Researcher: An exposed phenylalanine sits among leucines and charged side chains on a helical face of our target, an HTH araC/xylS-type domain-containing protein from Niastella.

The target sequence is: MNKDEPQPEADSANVDLIRSRLNNFMLQQQPFLKPHYKLKDLAEDLQMPLHQLSAFLNKRLGMHFTDYLNQFRIKYCEDLIKNEKPGKINMKDLVAKCGFHNRNTFTTAFKKFTGKTPSDYVRNRLYM

The starting minibinder, of 91 residues, is: SAMAILDKLAAAAKAGDDKKALKYSKKLKKEFKKMKKSGKLSKDDRDDVKEAIKIVDFILNIYEKKIPPSPERDVKVDLALIMIKSILNQL

Co-folded model of the target and the binder:
Amino acid sequence: MNKDEPQPEADSANVDLIRSRLNNFMLQQQPFLKPHYKLKDLAEDLQMPLHQLSAFLNKRLGMHFTDYLNQFRIKYCEDLIKNEKPGKINMKDLVAKCGFHNRNTFTTAFKKFTGKTPSDYVRNRLYM
Amino acid sequence: SAMAILDKLAAAAKAGDDKKALKYSKKLKKEFKKMKKSGKLSKDDRDDVKEAIKIVDFILNIYEKKIPPSPERDVKVDLALIMIKSILNQL
């Protein structure tokens, strides 16, 4: 494995390591549920330079950090709605449980990733 | 295609159809292995496909071991599916 082939690009070695550590951390710790969780916090939690993480998100994933985080938050929210009785779904609780600090941000992200407002999404559950 | 199989896996997971979810997880792993061996991938893309295989194995372990449905199980499967989709969008 340590043959004389040209050294792999530093970017490709960094990409493989960053993606693996990021995926494991998101699966195990679910930091996206923390309100006010910033890119700086993720870099600290992964023990990795902020610039390196930022470059990975922007260049390899092509995603802004906020959208990267919110995709997981909204999927988690969809799972909460799925596992709850429709009449017991409380929007204020969903906002907090999914890592959002206000309803406007939550509604915008929810519509962006599901195509529906949270109210419409819950209403469709009632008639299913 | 791998994306088509992923969509079917996601639909089976959403429906709680563990039998179909297992079936499509196996198909998805086979498709990623075929992509890895094709010789058409860059070094970075091949490494990403290796990561996708590891994530599919995580999902397979859940369904092969018949881990009972729970919110915690379902969340982990859904997070894993997002990660696989992210990889496919990069290829």

Modeller: That is the target's Phe72. The binder's fourth helix lies across it, while the third runs past the target's Arg19. Every structure and binding verdict here comes from computation, not experiment.

Researcher: What would you expect from tryptophan in place of Asp48? This third-helix aspartate forms salt bridges with the target's Arg19 and Arg60.

Modeller: Much weaker predicted binding. No reliable pose emerges, probably because a bulky, neutral ring cannot replace the charge pairing.

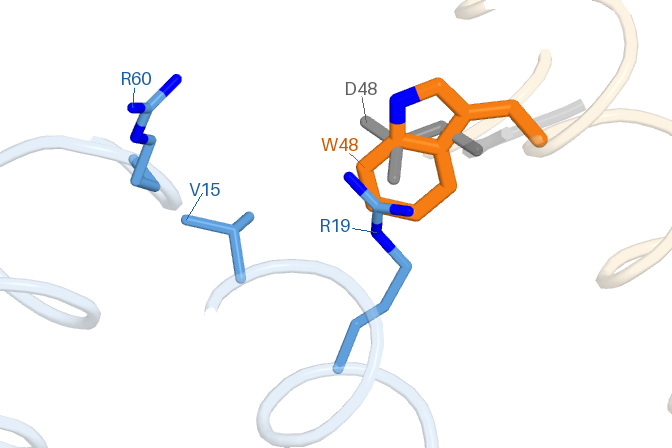
Tryptophan in place of Asp48 near target Arg19 and Arg60, with the old side chain gray, the new one orange and target residues blue. The close-ups each come from a single predicted structure, whose polar contacts are dashed; the text follows the consensus of the predictions, so the two can differ.

Researcher: Binder Glu51 meets target Arg19, Ser20 and Asn23, Pro71 meets target Asn83, and Gln90 hydrogen-bonds to the target backbone at Arg60 and Leu61. True or false: isoleucine in place of Glu51, aspartate in place of Pro71 and methionine in place of Gln90 together cost binding.

Modeller: True, the predicted loss is large, and the binder's placement becomes uncertain. Lost hydrogen bonds may matter, but no single mutation can be blamed.

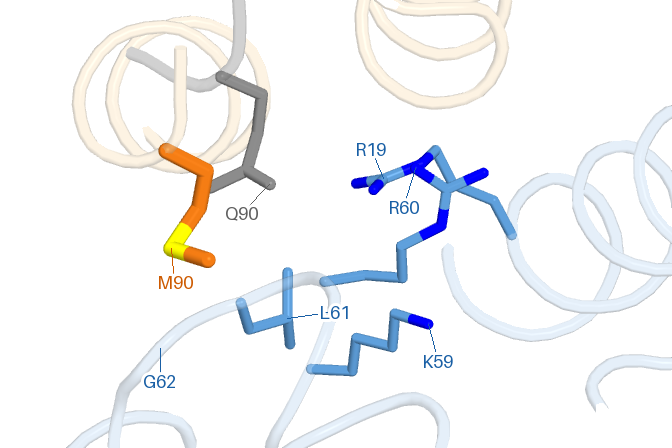
Methionine in place of Gln90, near target Arg60 and Leu61.

Researcher: Binder Asp44 grazes target Arg60, Asp78 lies against target Lys75 near Asp79, and Ile87 rests on target Arg19. Do threonine in place of Asp44, histidine in place of Asp78 and glutamate in place of Ile87 qualify as an improvement?

Modeller: They don't; modelled binding is flat. The histidine contacts target Phe72 and Lys75, and the glutamate pairs with target Arg19 and Arg60, but binder Asp45 loses its bridge to that Arg60. Gains and losses may cancel.

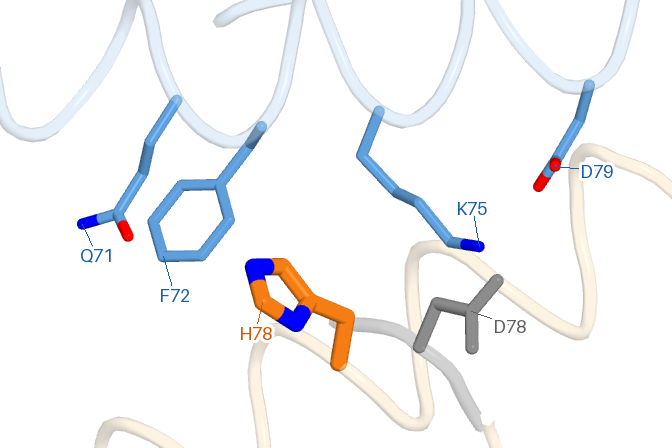
Histidine in place of Asp78, near target Phe72, Lys75 and Asp79.

Researcher: What happens with arginine in place of Lys76, which just brushes target Leu27 and Gln28 from the fourth helix?

Modeller: Predicted binding stays about the same. Arginine brushes the same residues, so exchanging positive side chains here seems to matter little.

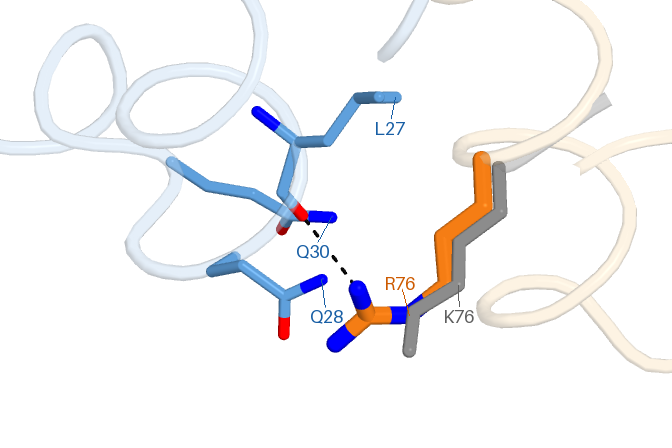
Arginine in place of Lys76, near target Leu27 and Gln28.

Researcher: On the same helix, Met83 nestles against target Asn23, Leu27 and Phe72. What would leucine in place of Met83 do, if anything?

Modeller: It is expected to weaken binding. Leucine keeps those neighbours, so the contacts alone don't explain it. Perhaps unbranched, flexible methionine fits more closely.

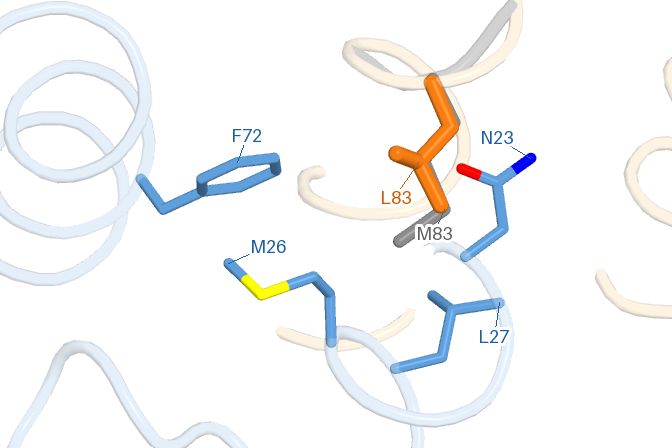
Leucine in place of Met83, near target Asn23, Leu27 and Phe72.

Researcher: True or false: binding suffers with leucine in place of Lys14, a first-helix residue that only just reaches target Lys82.

Modeller: True, and severely in the prediction. No dependable complex forms, which so faint a contact doesn't account for.

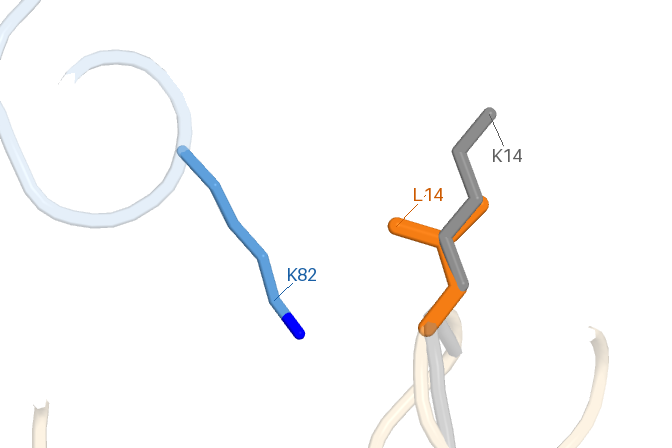
Leucine in place of Lys14, overlaid on the earlier pose beside target Lys82.

Researcher: Binder Asp47 sits against target Asp16, Phe58 against target Leu27, and Met83 against that leucine and target Phe72. Would asparagine in place of Asp47, leucine in place of Phe58 and threonine in place of Met83 merit a budget reserved for improvements?

Modeller: No; computed binding falls sharply, with no clear pose. Shrinking both hydrophobic side chains may outweigh any relief of charge repulsion, though the trial doesn't separate them.

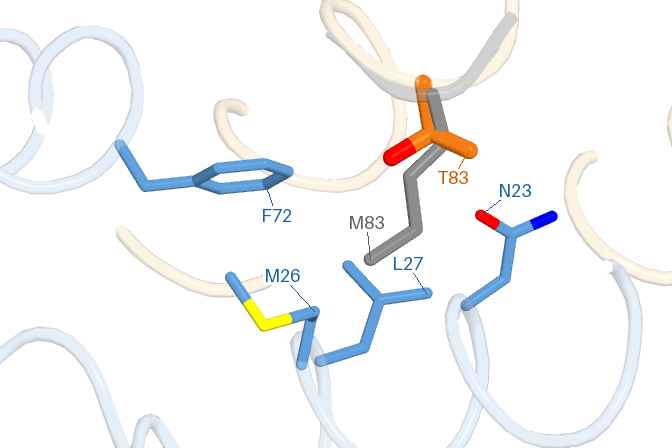
Threonine in place of Met83, near target Asn23, Leu27 and Phe72.

Researcher: The baseline is still the starting design, then. What happens with leucine in place of Asp74, which skims target Asp79, Lys82 and Asn83 from the fourth helix?

Modeller: Predicted binding increases, and this becomes the baseline. Leucine settles against target Asp79 and Lys82. It probably helps by covering their side-chain carbons while removing a negative charge near the aspartate.

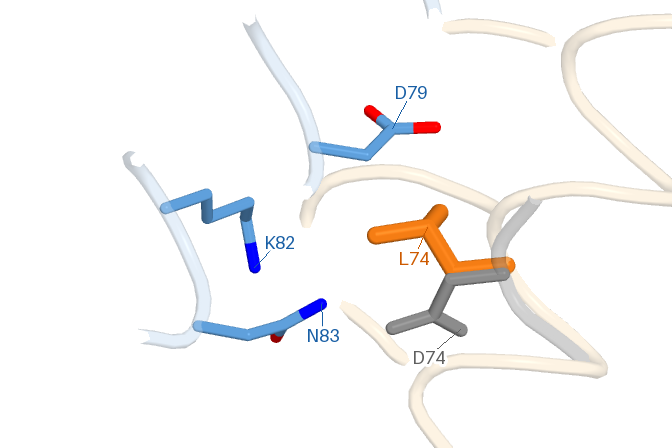
Leucine in place of Asp74, near target Asp79, Lys82 and Asn83.

Researcher: Binder Asp78 is also near target Asp79, and leans on target Lys75. What do you expect from serine in place of Asp78?

Modeller: Far weaker predicted binding, without a trustworthy pose. In this baseline, the aspartate's contact with the lysine may be worth more than the repulsion costs.

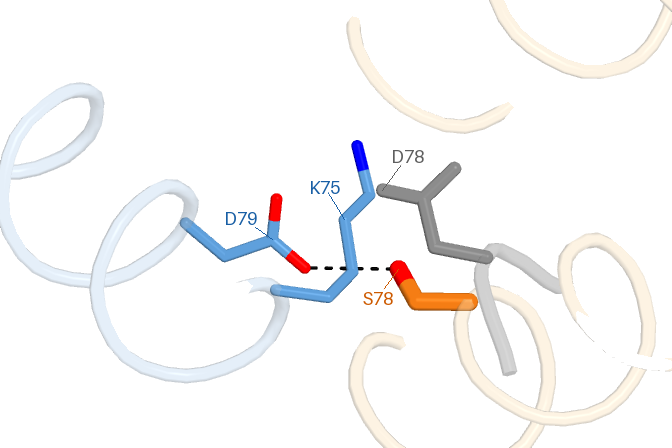
Serine in place of Asp78, near target Lys75 and Asp79.

Researcher: Binder Pro71, at the start of the fourth helix, touches target Asn83. True or false: leucine in place of Pro71 costs binding.

Modeller: False; the predicted gain is large, and the mutation joins the baseline. Leucine reaches target Asp79 and Leu80 as well as Asn83, plausibly extending the hydrophobic contact further than the compact proline ring can.

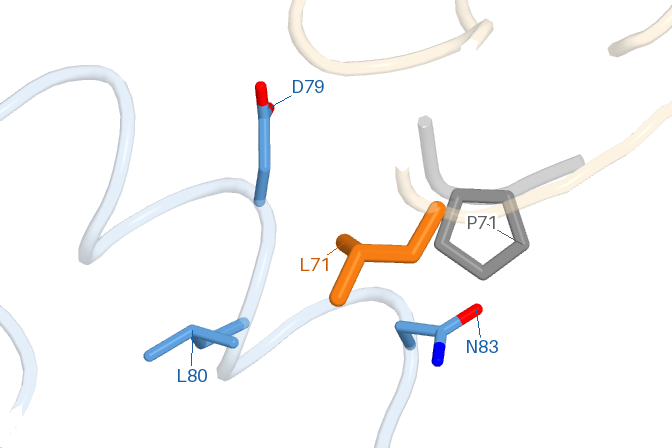
Leucine in place of Pro71, near target Asp79, Leu80 and Asn83.

Researcher: Does aspartate in place of Leu81 qualify as a gain? That fourth-helix leucine has no consistent contact with the target.

Modeller: It doesn't; modelled binding drops steeply. The aspartate makes no lasting contact either, yet the pose changes. A charge here may disturb the binder's own packing.

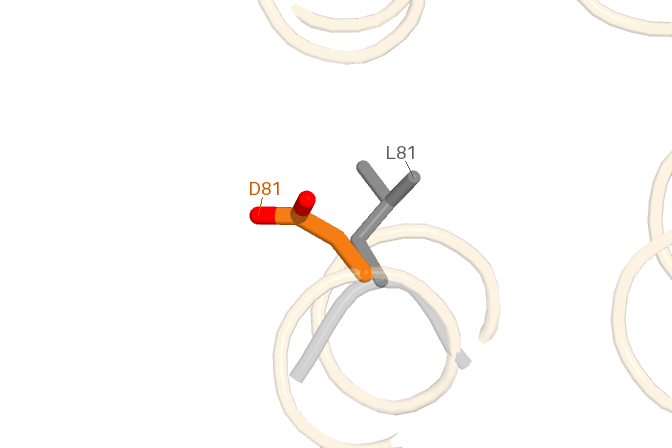
Aspartate in place of Leu81, with the old binder overlaid on the new pose and no target residue close enough to draw.

Researcher: Binder Glu51 lies by target Arg19, Ser20 and Asn23, Lys54 has no regular partner, and Ala80 grazes target Leu27. What follows from alanine in place of Glu51, isoleucine in place of Lys54 and leucine in place of Ala80?

Modeller: Predicted binding decreases greatly, and the pose is unresolved. Lost polar contacts or crowding near target Leu27 could each contribute.

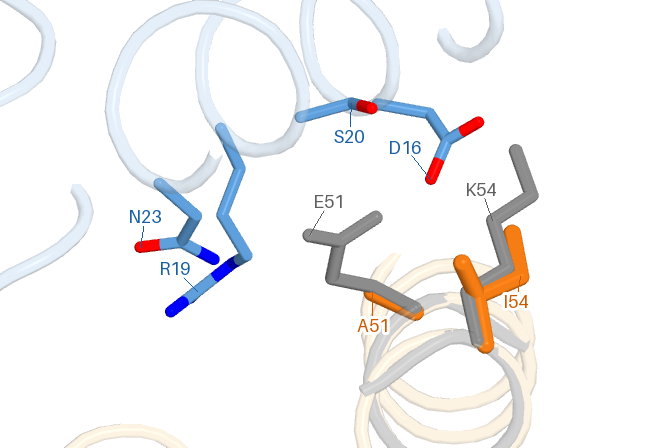
Alanine in place of Glu51 and isoleucine in place of Lys54, overlaid on the earlier pose near target Arg19, Ser20 and Asn23.

Researcher: Binder Val75 contacts target Tyr76 and Asp79, Asp78 contacts target Lys75 and Asp79, and Ile82 contacts target Phe72 and Lys75. What do you expect from isoleucine in place of Val75, serine in place of Asp78 and serine in place of Ile82?

Modeller: Stronger predicted binding, so all three enter the baseline. Binder Ile75 additionally reaches target Leu80, Ser78 hydrogen-bonds to target Lys75 and Asp79, and Ser82 hardly meets the target. Binder Lys54 also gains a hydrogen bond to target Ser20. Since Ser78 alone is harmful in an earlier baseline, its value seems to depend on its neighbours, and no one mutation earns the credit.

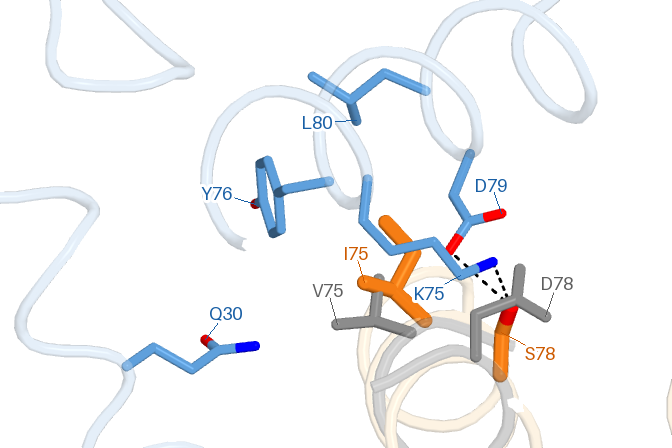
Isoleucine in place of Val75 and serine in place of Asp78, near target Lys75, Tyr76, Asp79 and Leu80.

Researcher: Binder Leu79 sits among target Leu27, Phe32 and Phe72. True or false: glutamate in place of Leu79 sacrifices binding.

Modeller: True, by a wide predicted margin. The binder relocates, leaving the glutamate faintly touching target Pro86 and Leu126. Burying a carboxylate in the original hydrophobic patch is probably too costly.

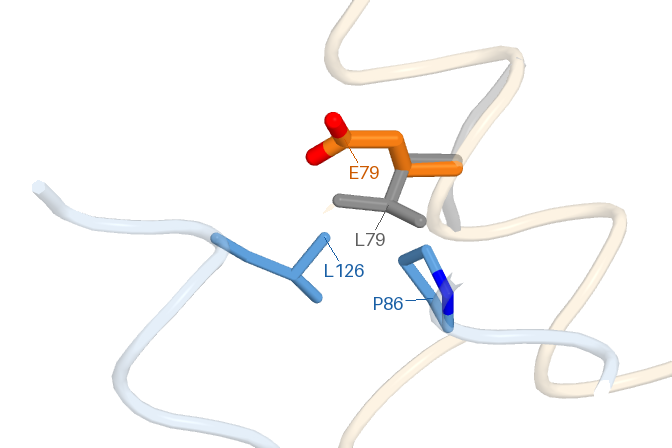
Glutamate in place of Leu79, with the old binder overlaid on the new pose near target Pro86 and Leu126.

Researcher: Binder Met83 still rests on target Asn23, Leu27 and Phe72. Does tyrosine in place of Met83 count as an improvement?

Modeller: No; computed binding is far lower. The pose changes, and tyrosine lands on target Pro86 and Val122. Its rigid ring may not fit the space methionine fills.

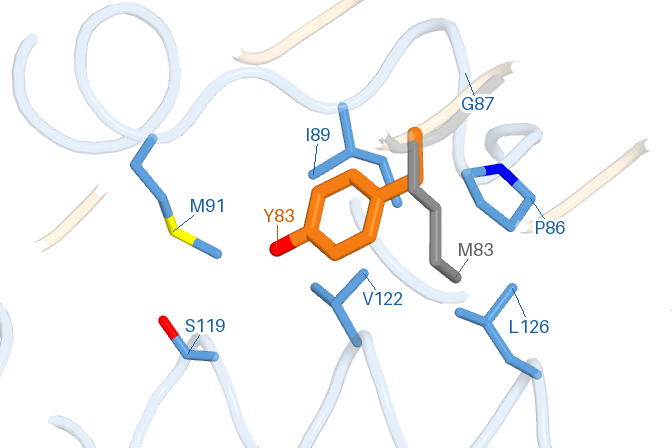
Tyrosine in place of Met83, with the old binder overlaid on the new pose near target Pro86 and Val122.

Researcher: Starting from those same methionine contacts, what happens with leucine in place of Met83 in this baseline?

Modeller: Predicted binding decreases, this time greatly. Leucine ends up against target Pro86 and Val122, and binder Glu51 no longer lies snugly against target Ser20. Hydrophobicity alone seems insufficient here.

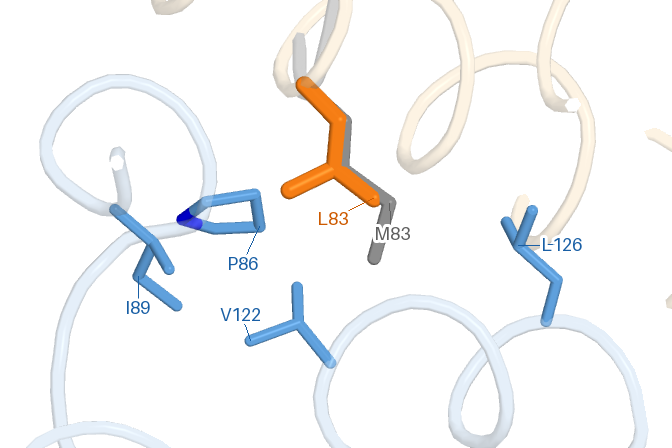
Leucine in place of Met83, with the old binder overlaid on the new pose near target Pro86 and Val122.

Researcher: And what would you expect from lysine in place of Met83, at that spot between target Leu27 and Phe72?

Modeller: Much weaker modelled binding, with no convincing pose. Lysine is long and flexible but charged, which suggests this position needs both methionine's shape and its nonpolar character.

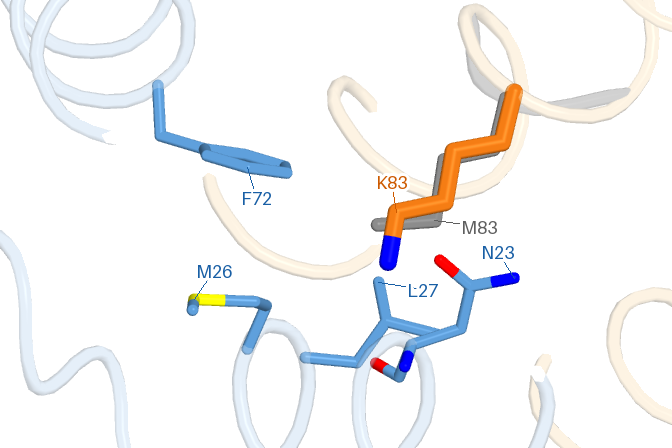
Lysine in place of Met83, overlaid on the earlier pose near target Asn23, Leu27 and Phe72.

Researcher: Binder Lys54 hydrogen-bonds to target Ser20, Leu79 fills the hydrophobic patch, and Ser82 grazes target Lys75. True or false: arginine in place of Lys54, lysine in place of Leu79 and arginine in place of Ser82 cost binding.

Modeller: True; the predicted loss is large. In a different pose, binder Arg54 meets target Arg123 and Lys79 meets target Pro86. Charging position 79 is a plausible cause, as with glutamate, but it isn't isolated here.

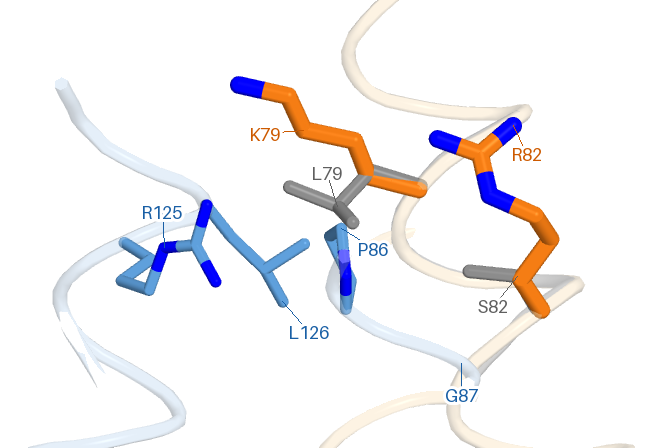
Lysine in place of Leu79 and arginine in place of Ser82, with the old binder overlaid on the new pose near target Pro86 and Gly87.

Researcher: Binder Leu74 now rests on target Asn83. Does phenylalanine in place of Leu74 qualify as a step up?

Modeller: It doesn't; predicted binding goes far down. The binder docks differently, and the ring finds no stable target partner. It may be too bulky for this edge of the site.

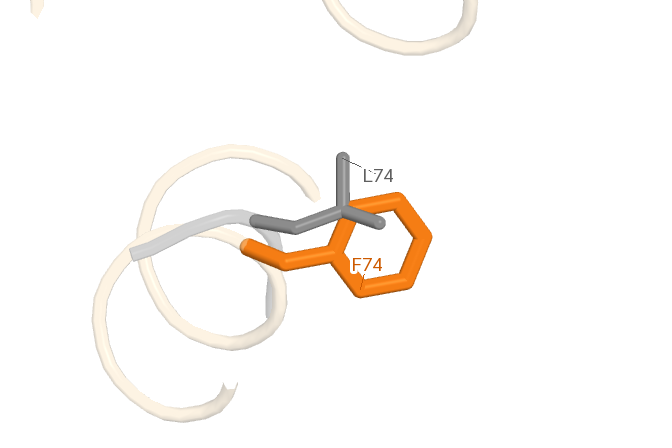
Phenylalanine in place of Leu74, with the old binder overlaid on the new pose and no target residue close enough to draw.

Researcher: Which design comes out best overall?

Modeller: The one carrying Leu71, Leu74, Ile75, Ser78 and Ser82, all on its fourth helix. It is predicted to bind far better than the start, with a confidently modelled interface.

Its sequence is: SAMAILDKLAAAAKAGDDKKALKYSKKLKKEFKKMKKSGKLSKDDRDDVKEAIKIVDFILNIYEKKIPPSLERLIKVSLALSMIKSILNQL

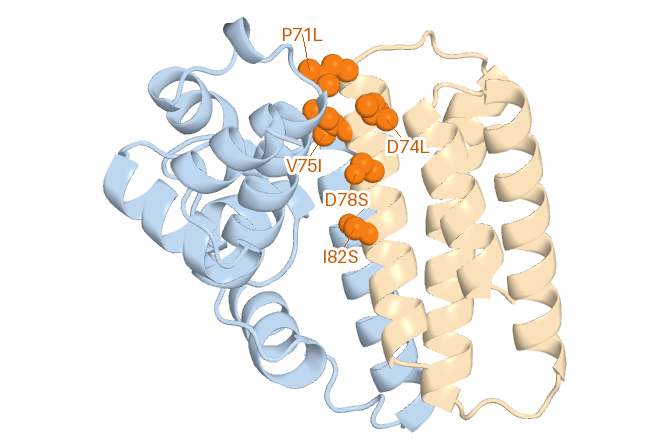
The whole final complex, with the target pale blue, the binder pale orange and side chains that differ from the start as orange spheres.

Researcher: So what does this target want from a binder?

Modeller: The predictions favor a hydrophobic centre, with binder Leu79 and Met83 against target Leu27 and Phe72, and binder Phe58 alongside. Toward target Leu80 and Asn83, they favor aliphatic side chains: leucine at binder positions 71 and 74, and isoleucine at 75 as part of a combined change. Binder Ser78 can hydrogen-bond to target Lys75 and Asp79, but is favored only with neighbouring mutations.

On the third helix they favor polar partners, with binder Asp48 pairing with target Arg19, and binder Glu51 and Lys54 hydrogen-bonding to target Ser20. They argue against charge at binder positions 79, 81 and 83, aromatic rings at 48, 74 and 83, and leucine in place of either Lys14 or Met83.